The target is a Roadblock/LAMTOR2 domain-containing protein from a Gammaproteobacteria bacterium.

Target sequence: MQLVSDIIERLSGESVSHAEDVSGNIRQRLTEILNELVAAASGTTGCMVSSSDGIAWAERLQPGFDQHRFAAMSSALLALSDNLCDETHKGSSRNVVIDGDKGRVLVMHAGANLLLTVFTTHSATLGMSLAHAKRAAEAIASLRL

Starting minibinder sequence: PSAEERKEAEKARLERRFAKRQRSLERLVRELEADPGDEQVKTRINFTIGEMVKVVREEEALN

Predicted structure:
């Protein structure tokens, strides 16, 4: 990490402050969207936004959950889904639904470079959970990140 | 695990996060070189740098 600090300083001291402001603003805007999703969709137990290359950008997760691992898993899952759709001539993947015995995991594109992952209980119907998730994903996409 | 072992494990975790973001930054820089006017790529570069700075600060807090 000593080398890491040196790399950041060499890139630019001026750019460091600007980059921190940019990342903070983006995180706040995404967090607002996630808060609205959680408030609107009863049965949502967590959600997160990550990049297609597996980097976490914002989250509303239960304590102890590792956003970095989930970002990597969501990226891999959606990439495989896209490959399956392409190979079977189904076009682009819209979303992935994992129906577990204790609830569901939803993963979907949220613009060209971001993904939305939503965790739900079975107390909400799949249709309602998807509708709320799609609305949030559209809001994220409108930020053009 | 001892306090020192936990500290070393956390540093390793932070270094892996930093390396992952560094690879993303390298890809984004190449994308910007291919299309220098791409504002979305510029925004992602700035976000990635900001996240790398957070990793550095988390590591500094361990010392």
């Amino acid at each position: 990490m000593q080398l890491v600090s040196d790399i950041i300083e060499r890139l630019s001291g001026e750019s460091v402050s600007h980059a921190e402001d940019v990342s903070g603003n983006i995180r706040q805007r995404l967090t607002e969207i996630l808060n609205e999703l959680v408030a609107a969709a009863s049965g949502t137990t967590g959600c997160m936004v990550s990049s297609s290359d597996g980097i976490a950008w914002a989250e509303r997760l239960q304590p102890g959950f590792d956003q970095h691992r989930f970002a990597a898993m969501s990226s891999a899952l959606l990439a495989l889904s896209d490959n399956l759709c392409d190979e079977t001539h189904k076009g682009s993947s819209r979303n992935v639904v994992i129906d577990g015995d204790k609830g569901r995991v939803l993963v979907m594109h949220a613009g060209a470079n971001l993904l939305l992952t939503v965790f739900t209980t079975h107390s909400a119907t799949l249709g309602m959970s998807l509708a709320h998730a799609k609305r949030a994903a559209e809001a994220i996409a409108s930020l053009r990140l | 695990p001892s306090a020192e072992e936990r500290k070393e494990a956390e540093k390793a975790r932070l270094e892996r996060r930093f390396a992952k973001r560094q690879r993303s930054l390298e890809r984004l820089v190449r994308e910007l070189e291919a299309d220098p006017g791409d504002e979305q790529v510029k925004t992602r570069i700035n976000f990635t740098i900001g996240e790398m700075v957070k990793v550095v600060r988390e590591e500094e807090a361990l010392n």

All structures and effects described here come from comparing computed models, and none is measured.

The first candidate, R17L/N46F, is predicted to improve binding and becomes the current lead. On the binder's first helix, Leu17 stays against target His68 but gives up the arginine's hydrogen bond. On the second helix, Phe46 keeps the asparagine's contacts with target Ala19 and Val22 and extends to Glu14 and His18. The ring's broader coverage is a plausible reason, although neither edit is tested alone.

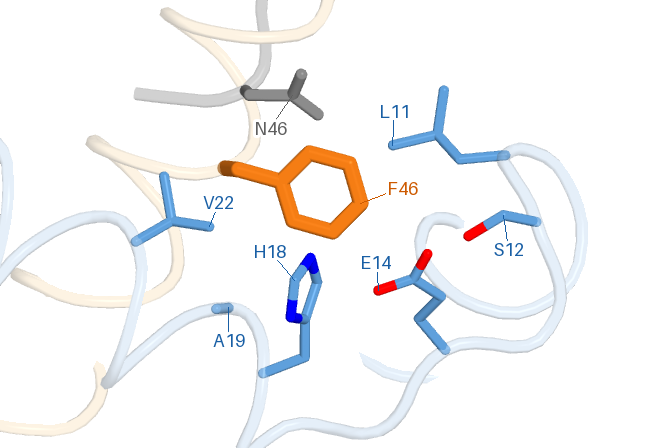
N46F beside target His18, Ala19 and Val22, with the old side chain gray, the new one orange and target residues blue. The close-ups each come from a single predicted structure, whose polar contacts are dashed; the text follows the consensus of the predictions, so the two can differ.

E51Q/V53M, both on the second helix, is predicted to be deleterious. Gln51 trades a salt bridge with target Arg27 for a hydrogen bond to Ser23. Met53 retains the valine's contacts with target Val16 and Glu20 but loses Met1. Either change could be responsible.

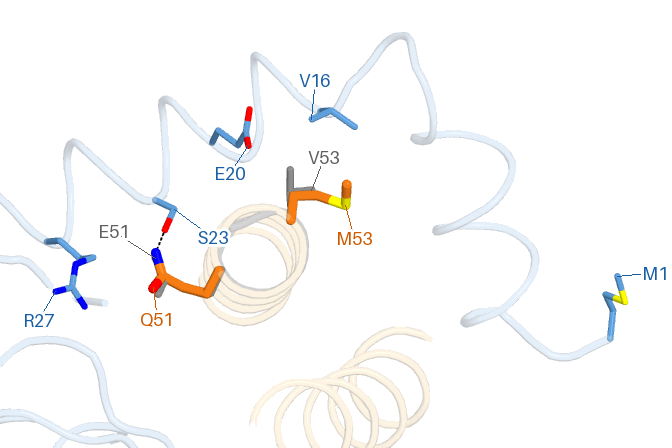
V53M and E51Q with target Met1, Val16, Glu20, Ser23 and Arg27.

R21H/S24V brings a predicted gain, and both edits enter the current lead. Binder Arg21 hydrogen-bonds to the backbone of target Ala56 but sits near the like charge of target Arg27, whereas His21 rests against Ile55. Val24 gives up the serine's hydrogen bond to target Asp53 while touching both Asp53 and Ile55. Relief of repulsion and better nonpolar contact may together outweigh the lost bonds.

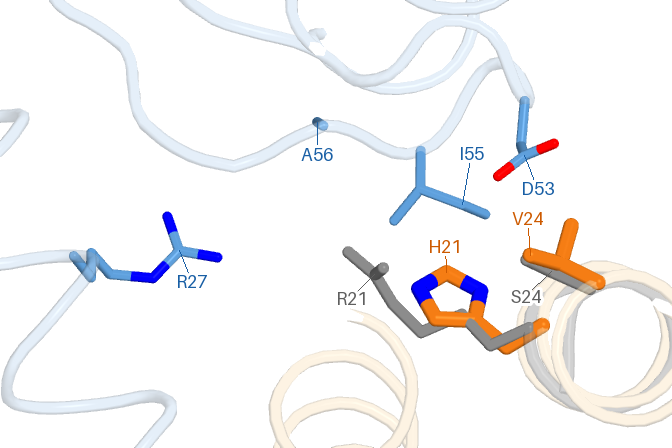
S24V and R21H with target Arg27, Asp53, Ile55 and Ala56.

R44N is predicted to be neutral, so the current lead stands. On the second helix, Arg44 forms a salt bridge with target Asp53, hydrogen-bonds to Asn113 and lies against Trp57. The shorter asparagine keeps only Trp57, which suggests that those polar links contribute less than their appearance implies.

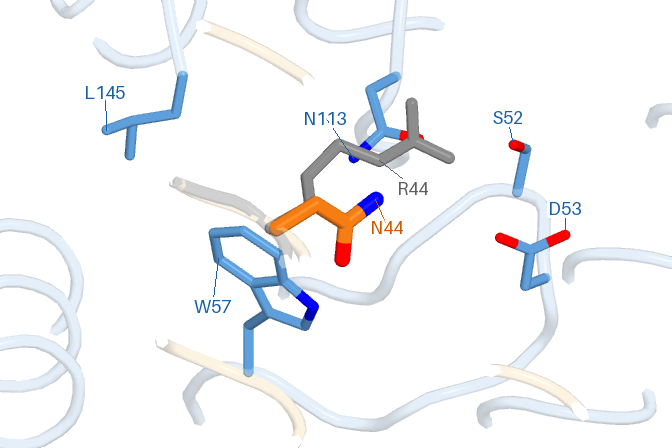
R44N with target Asp53, Trp57 and Asn113.

E51L likewise leaves predicted binding essentially unchanged and is not kept. The salt bridge to target Arg27 disappears, and the leucine only grazes Arg27, Ile55 and Ala56. The bridge therefore seems dispensable, which shifts suspicion for the E51Q/V53M result toward the methionine.

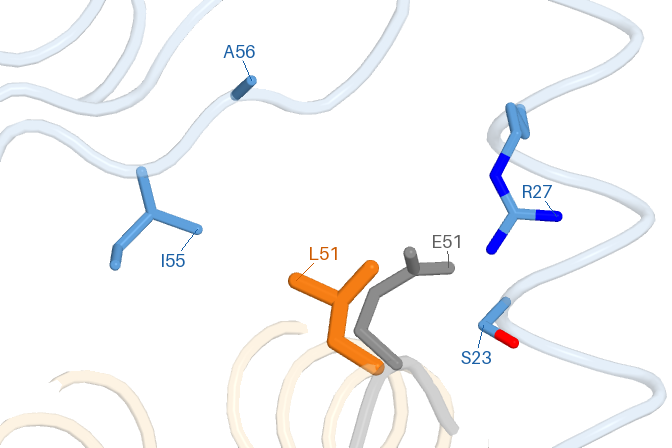
E51L with target Ser23, Arg27, Ile55 and Ala56.

For K20T/I45L, the prediction is neutral, and neither edit is retained. Binder Lys20 hydrogen-bonds to target Gly54 and His68 and leans on Ile55, while threonine merely brushes Ile55. On the second helix, Leu45 loosens the isoleucine's contact with target Leu11. Neither original side chain appears essential.

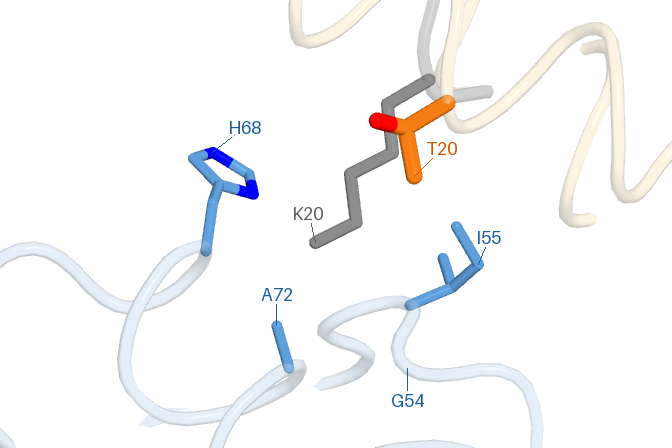
K20T with target Gly54, Ile55 and His68.

V24A/V53L is predicted to impair binding. Ala24 is too short to maintain the valine's fit against target Asp53 and Ile55, and binder His21 also loses Ile55. Leu53 meets the same target residues as before, Val16 and Glu20. The thinner first-helix contact offers one explanation, but a larger residue at 53 may also fit poorly.

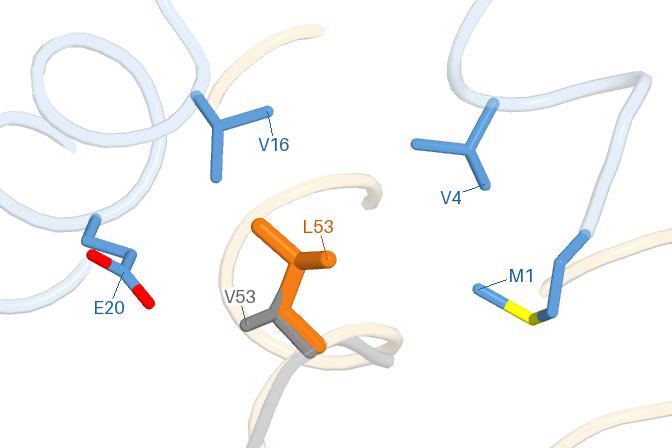
V53L with target Met1, Val4, Val16 and Glu20.

With R27E/R44F, the model predicts a large loss. Binder Arg27 and Arg44 both form salt bridges with target Asp53; the edits remove both and put a negative charge beside it. Phe44 touches target Ser51, Trp57, Asn113 and Leu114, apparently without compensating. Since R44N is tolerated, charge reversal at 27 is the likelier cause, though the bulky ring may contribute.

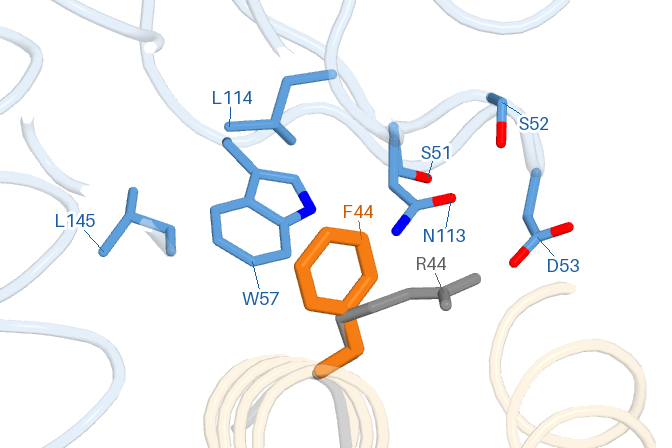
R44F with target Ser51, Asp53, Trp57, Asn113 and Leu114.

K42I is predicted to be deleterious. Neither lysine nor isoleucine at this second-helix position makes a consistent contact with the target, so the contacts do not explain the result.

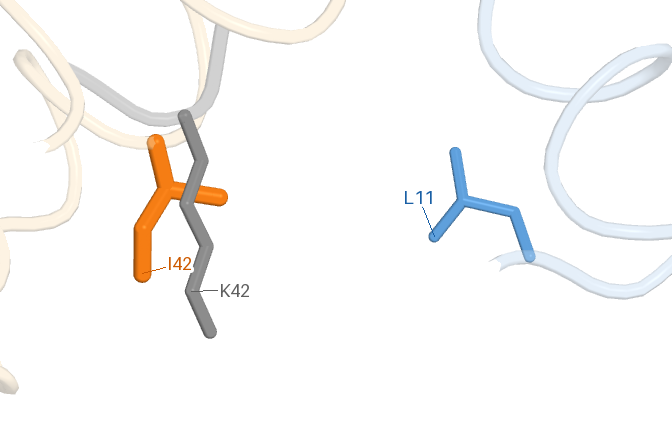
K42I with target Leu11.

F47Y is predicted to be beneficial and joins the current lead. In the middle of the second helix, tyrosine occupies the phenylalanine's site against target Ser23, Ile26 and Trp57. Elsewhere, binder Arg13 gains a hydrogen bond to target His68, and Gln40 and Arg44 reach Leu145, while a few other contacts lapse. The added hydroxyl has no evident bonding partner, so the benefit may come from a subtle reseating of the binder.

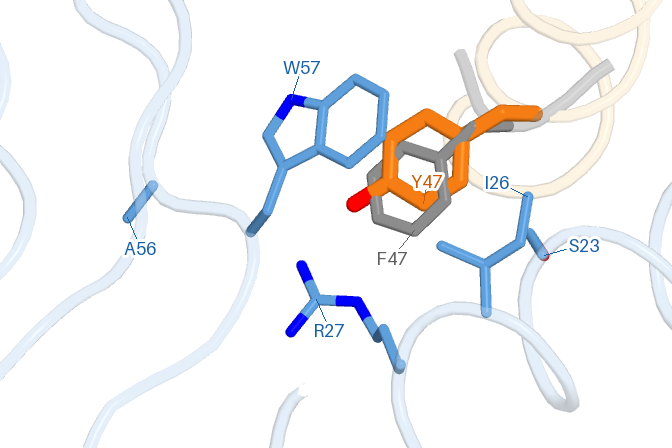
F47Y with target Ser23, Ile26 and Trp57.

L25Q/Y47H gives a predicted loss. On the first helix, Gln25 abandons the leucine's light contact with target Val4 and Ile7. His47 keeps the tyrosine's three neighbors, but binder Glu51 fits less closely against target Ser23 and Arg27. Both edits put more polar groups by hydrophobic surface, which could account for the result.

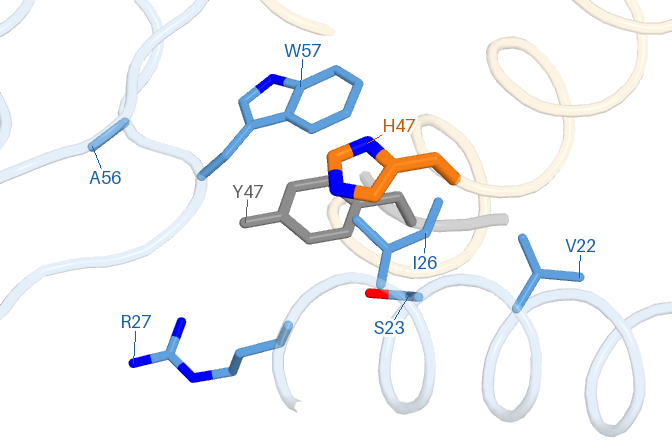
Y47H with target Ser23, Ile26 and Trp57.

The candidate I49K is predicted to impair binding severely. Binder Ile49 sits against target Ala19, whereas the lysine contacts Leu11 instead, and the first helix picks up target Met1 and Ile7. A charge probably cannot settle into this hydrophobic patch, forcing the binder to shift.

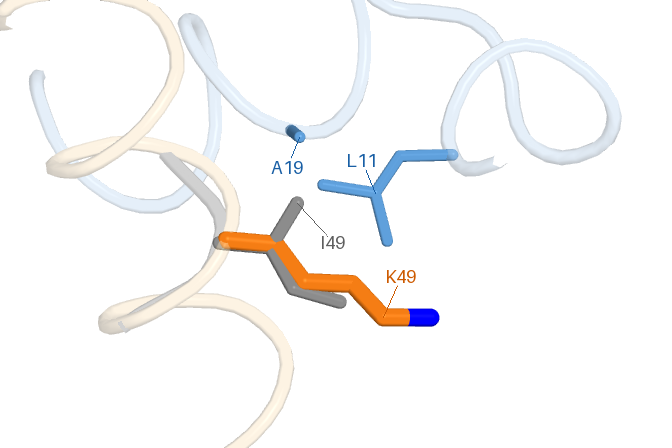
I49K with target Leu11 and Ala19, the old binder superimposed on the new pose.

R13S/G50L is predicted to be strongly deleterious. Ser13 loses the arginine's hydrogen bond and contact with target His68. Binder Gly50 lies lightly against target Ala19, Glu20 and Ser23, and leucine presses into all three, while binder Lys20 and Gln40 lose contacts elsewhere. The new side chain may wedge the helices apart, although the two edits are not separated here.

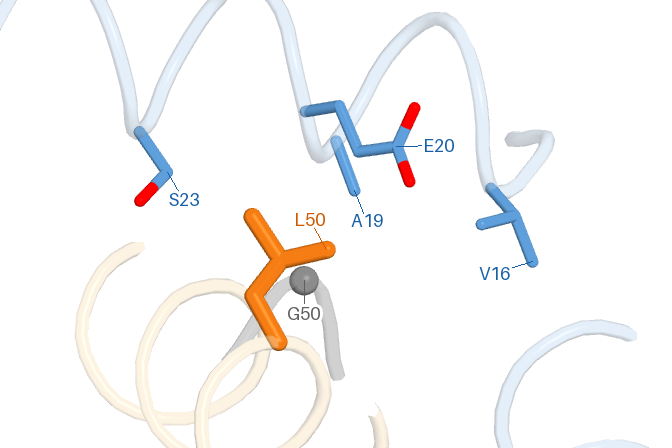
G50L with target Ala19, Glu20 and Ser23.

For I45R/V53K, the outcome is a predicted loss. Arg45 adds a salt bridge to target Glu14 from a position with no stable contact in the current lead. Lys53 hydrogen-bonds to the backbone of target Val16 and still touches Glu20, but lacks the valine's nonpolar fit against Val16. The new polar links may not repay that sacrifice and the cost of shedding water.

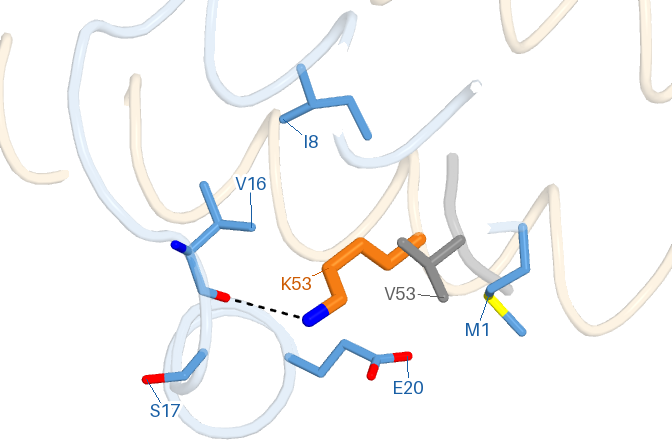
V53K with target Val16 and Glu20.

G50H is predicted to impair binding. The histidine pushes against target Glu20 and Ser23, and binder Lys20 and Gln40 again lose contacts, with target Ile55 and Arg144 respectively. This single edit supports the inference that the helices approach too closely at position 50 for a bulky side chain.

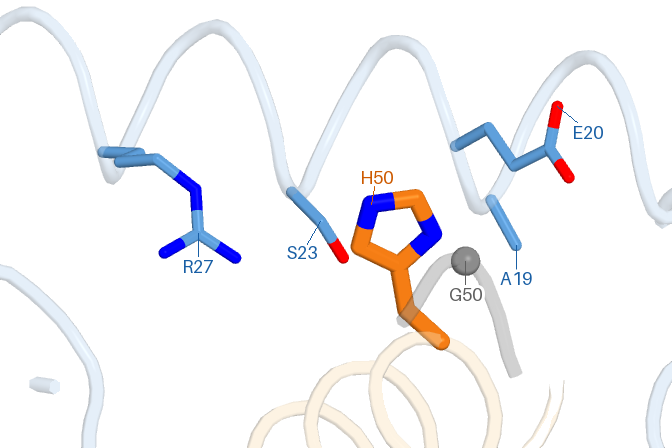
G50H with target Ala19, Glu20 and Ser23.

K42I, now made in the lead carrying Tyr47, is predicted to be neutral and is not kept. Again, neither side chain engages the target consistently. The earlier penalty may depend on background or reflect variation between predictions.

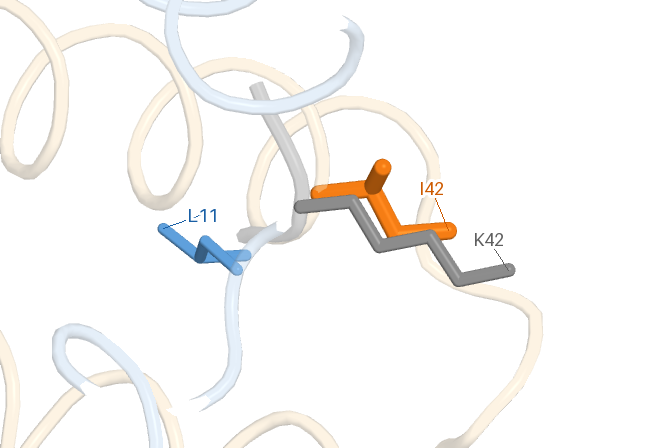
K42I with target Leu11.

E51Y/K54H produces a large predicted loss. His54 removes the lysine's unfavorable proximity to target Arg27 but makes no lasting contact. Tyr51 gives up the glutamate's links to target Ser23 and Arg27 and hydrogen-bonds to His68, which binder Arg13 no longer does. Given that E51L is tolerated, the intruding ring is a likelier cause than the missing salt bridge, though His54 cannot be excluded.

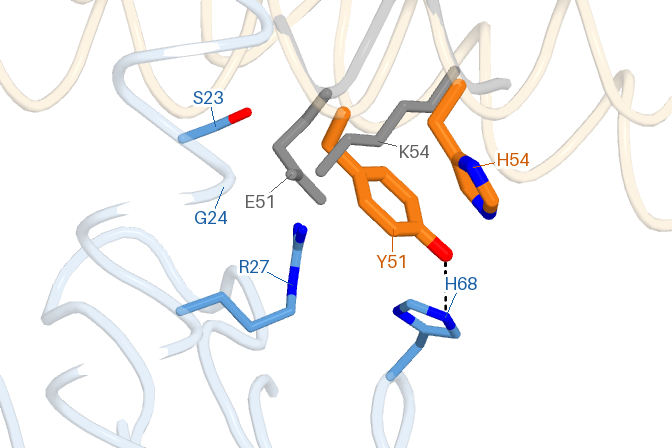
E51Y and K54H with target Ser23, Arg27 and His68.

R13T is predicted to improve binding and becomes the current lead. Threonine stays against target His68 without the arginine's hydrogen bond, and binder Gln40 loses target Leu145. The contacts show no obvious gain, but a compact side chain may be cheaper to immobilize, and its methyl group may preserve a contact that serine misses.

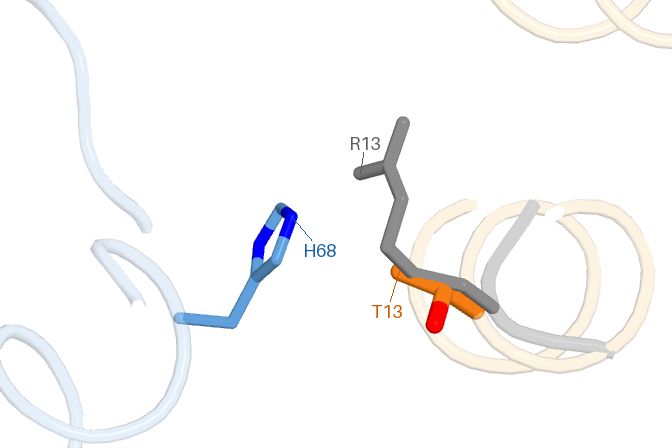
R13T with target His68.

The best design overall carries R13T/R17L/R21H/S24V/N46F/F47Y, with a confidently modelled interface and a large predicted gain over the start.

Final sequence: PSAEERKEAEKATLERLFAKHQRVLERLVRELEADPGDEQVKTRIFYTIGEMVKVVREEEALN

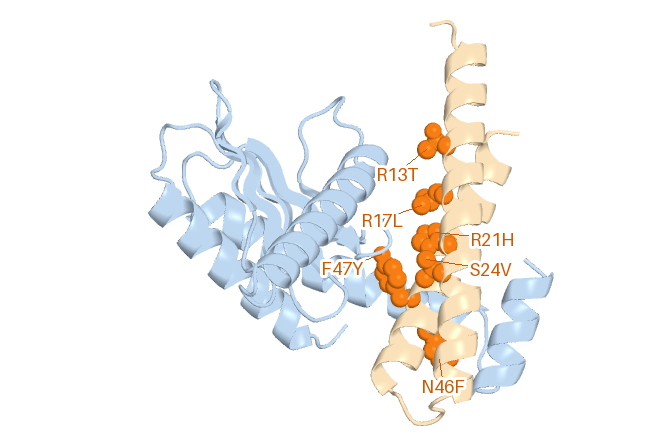
The final complex, with the target pale blue, the binder pale orange and the side chains that differ from the start as orange spheres.

The predictions favor a close, largely nonpolar fit along the binder's second helix. That means an aromatic ring at 46 over target His18, Ala19 and Val22, tyrosine at 47 against Ser23, Ile26 and Trp57, and a hydrophobic residue at 49, where isoleucine finally reaches Val4, Ile7, Ile8 and Ala19. Glycine at 50 appears to allow the close approach. Valine remains preferred at 53, though its replacements are only tested alongside other edits.

On the first helix, the models favor Thr13 and Leu17 against target His68, His21 against Ile55, and Val24 and a positive residue at 27 beside Asp53. The polar links of binder Lys20, Arg44 and Glu51 seem replaceable. The changes most clearly disfavored are charge at 49 and bulk at 50, and, on the evidence of paired edits, an acid facing target Asp53 or a large ring at 51.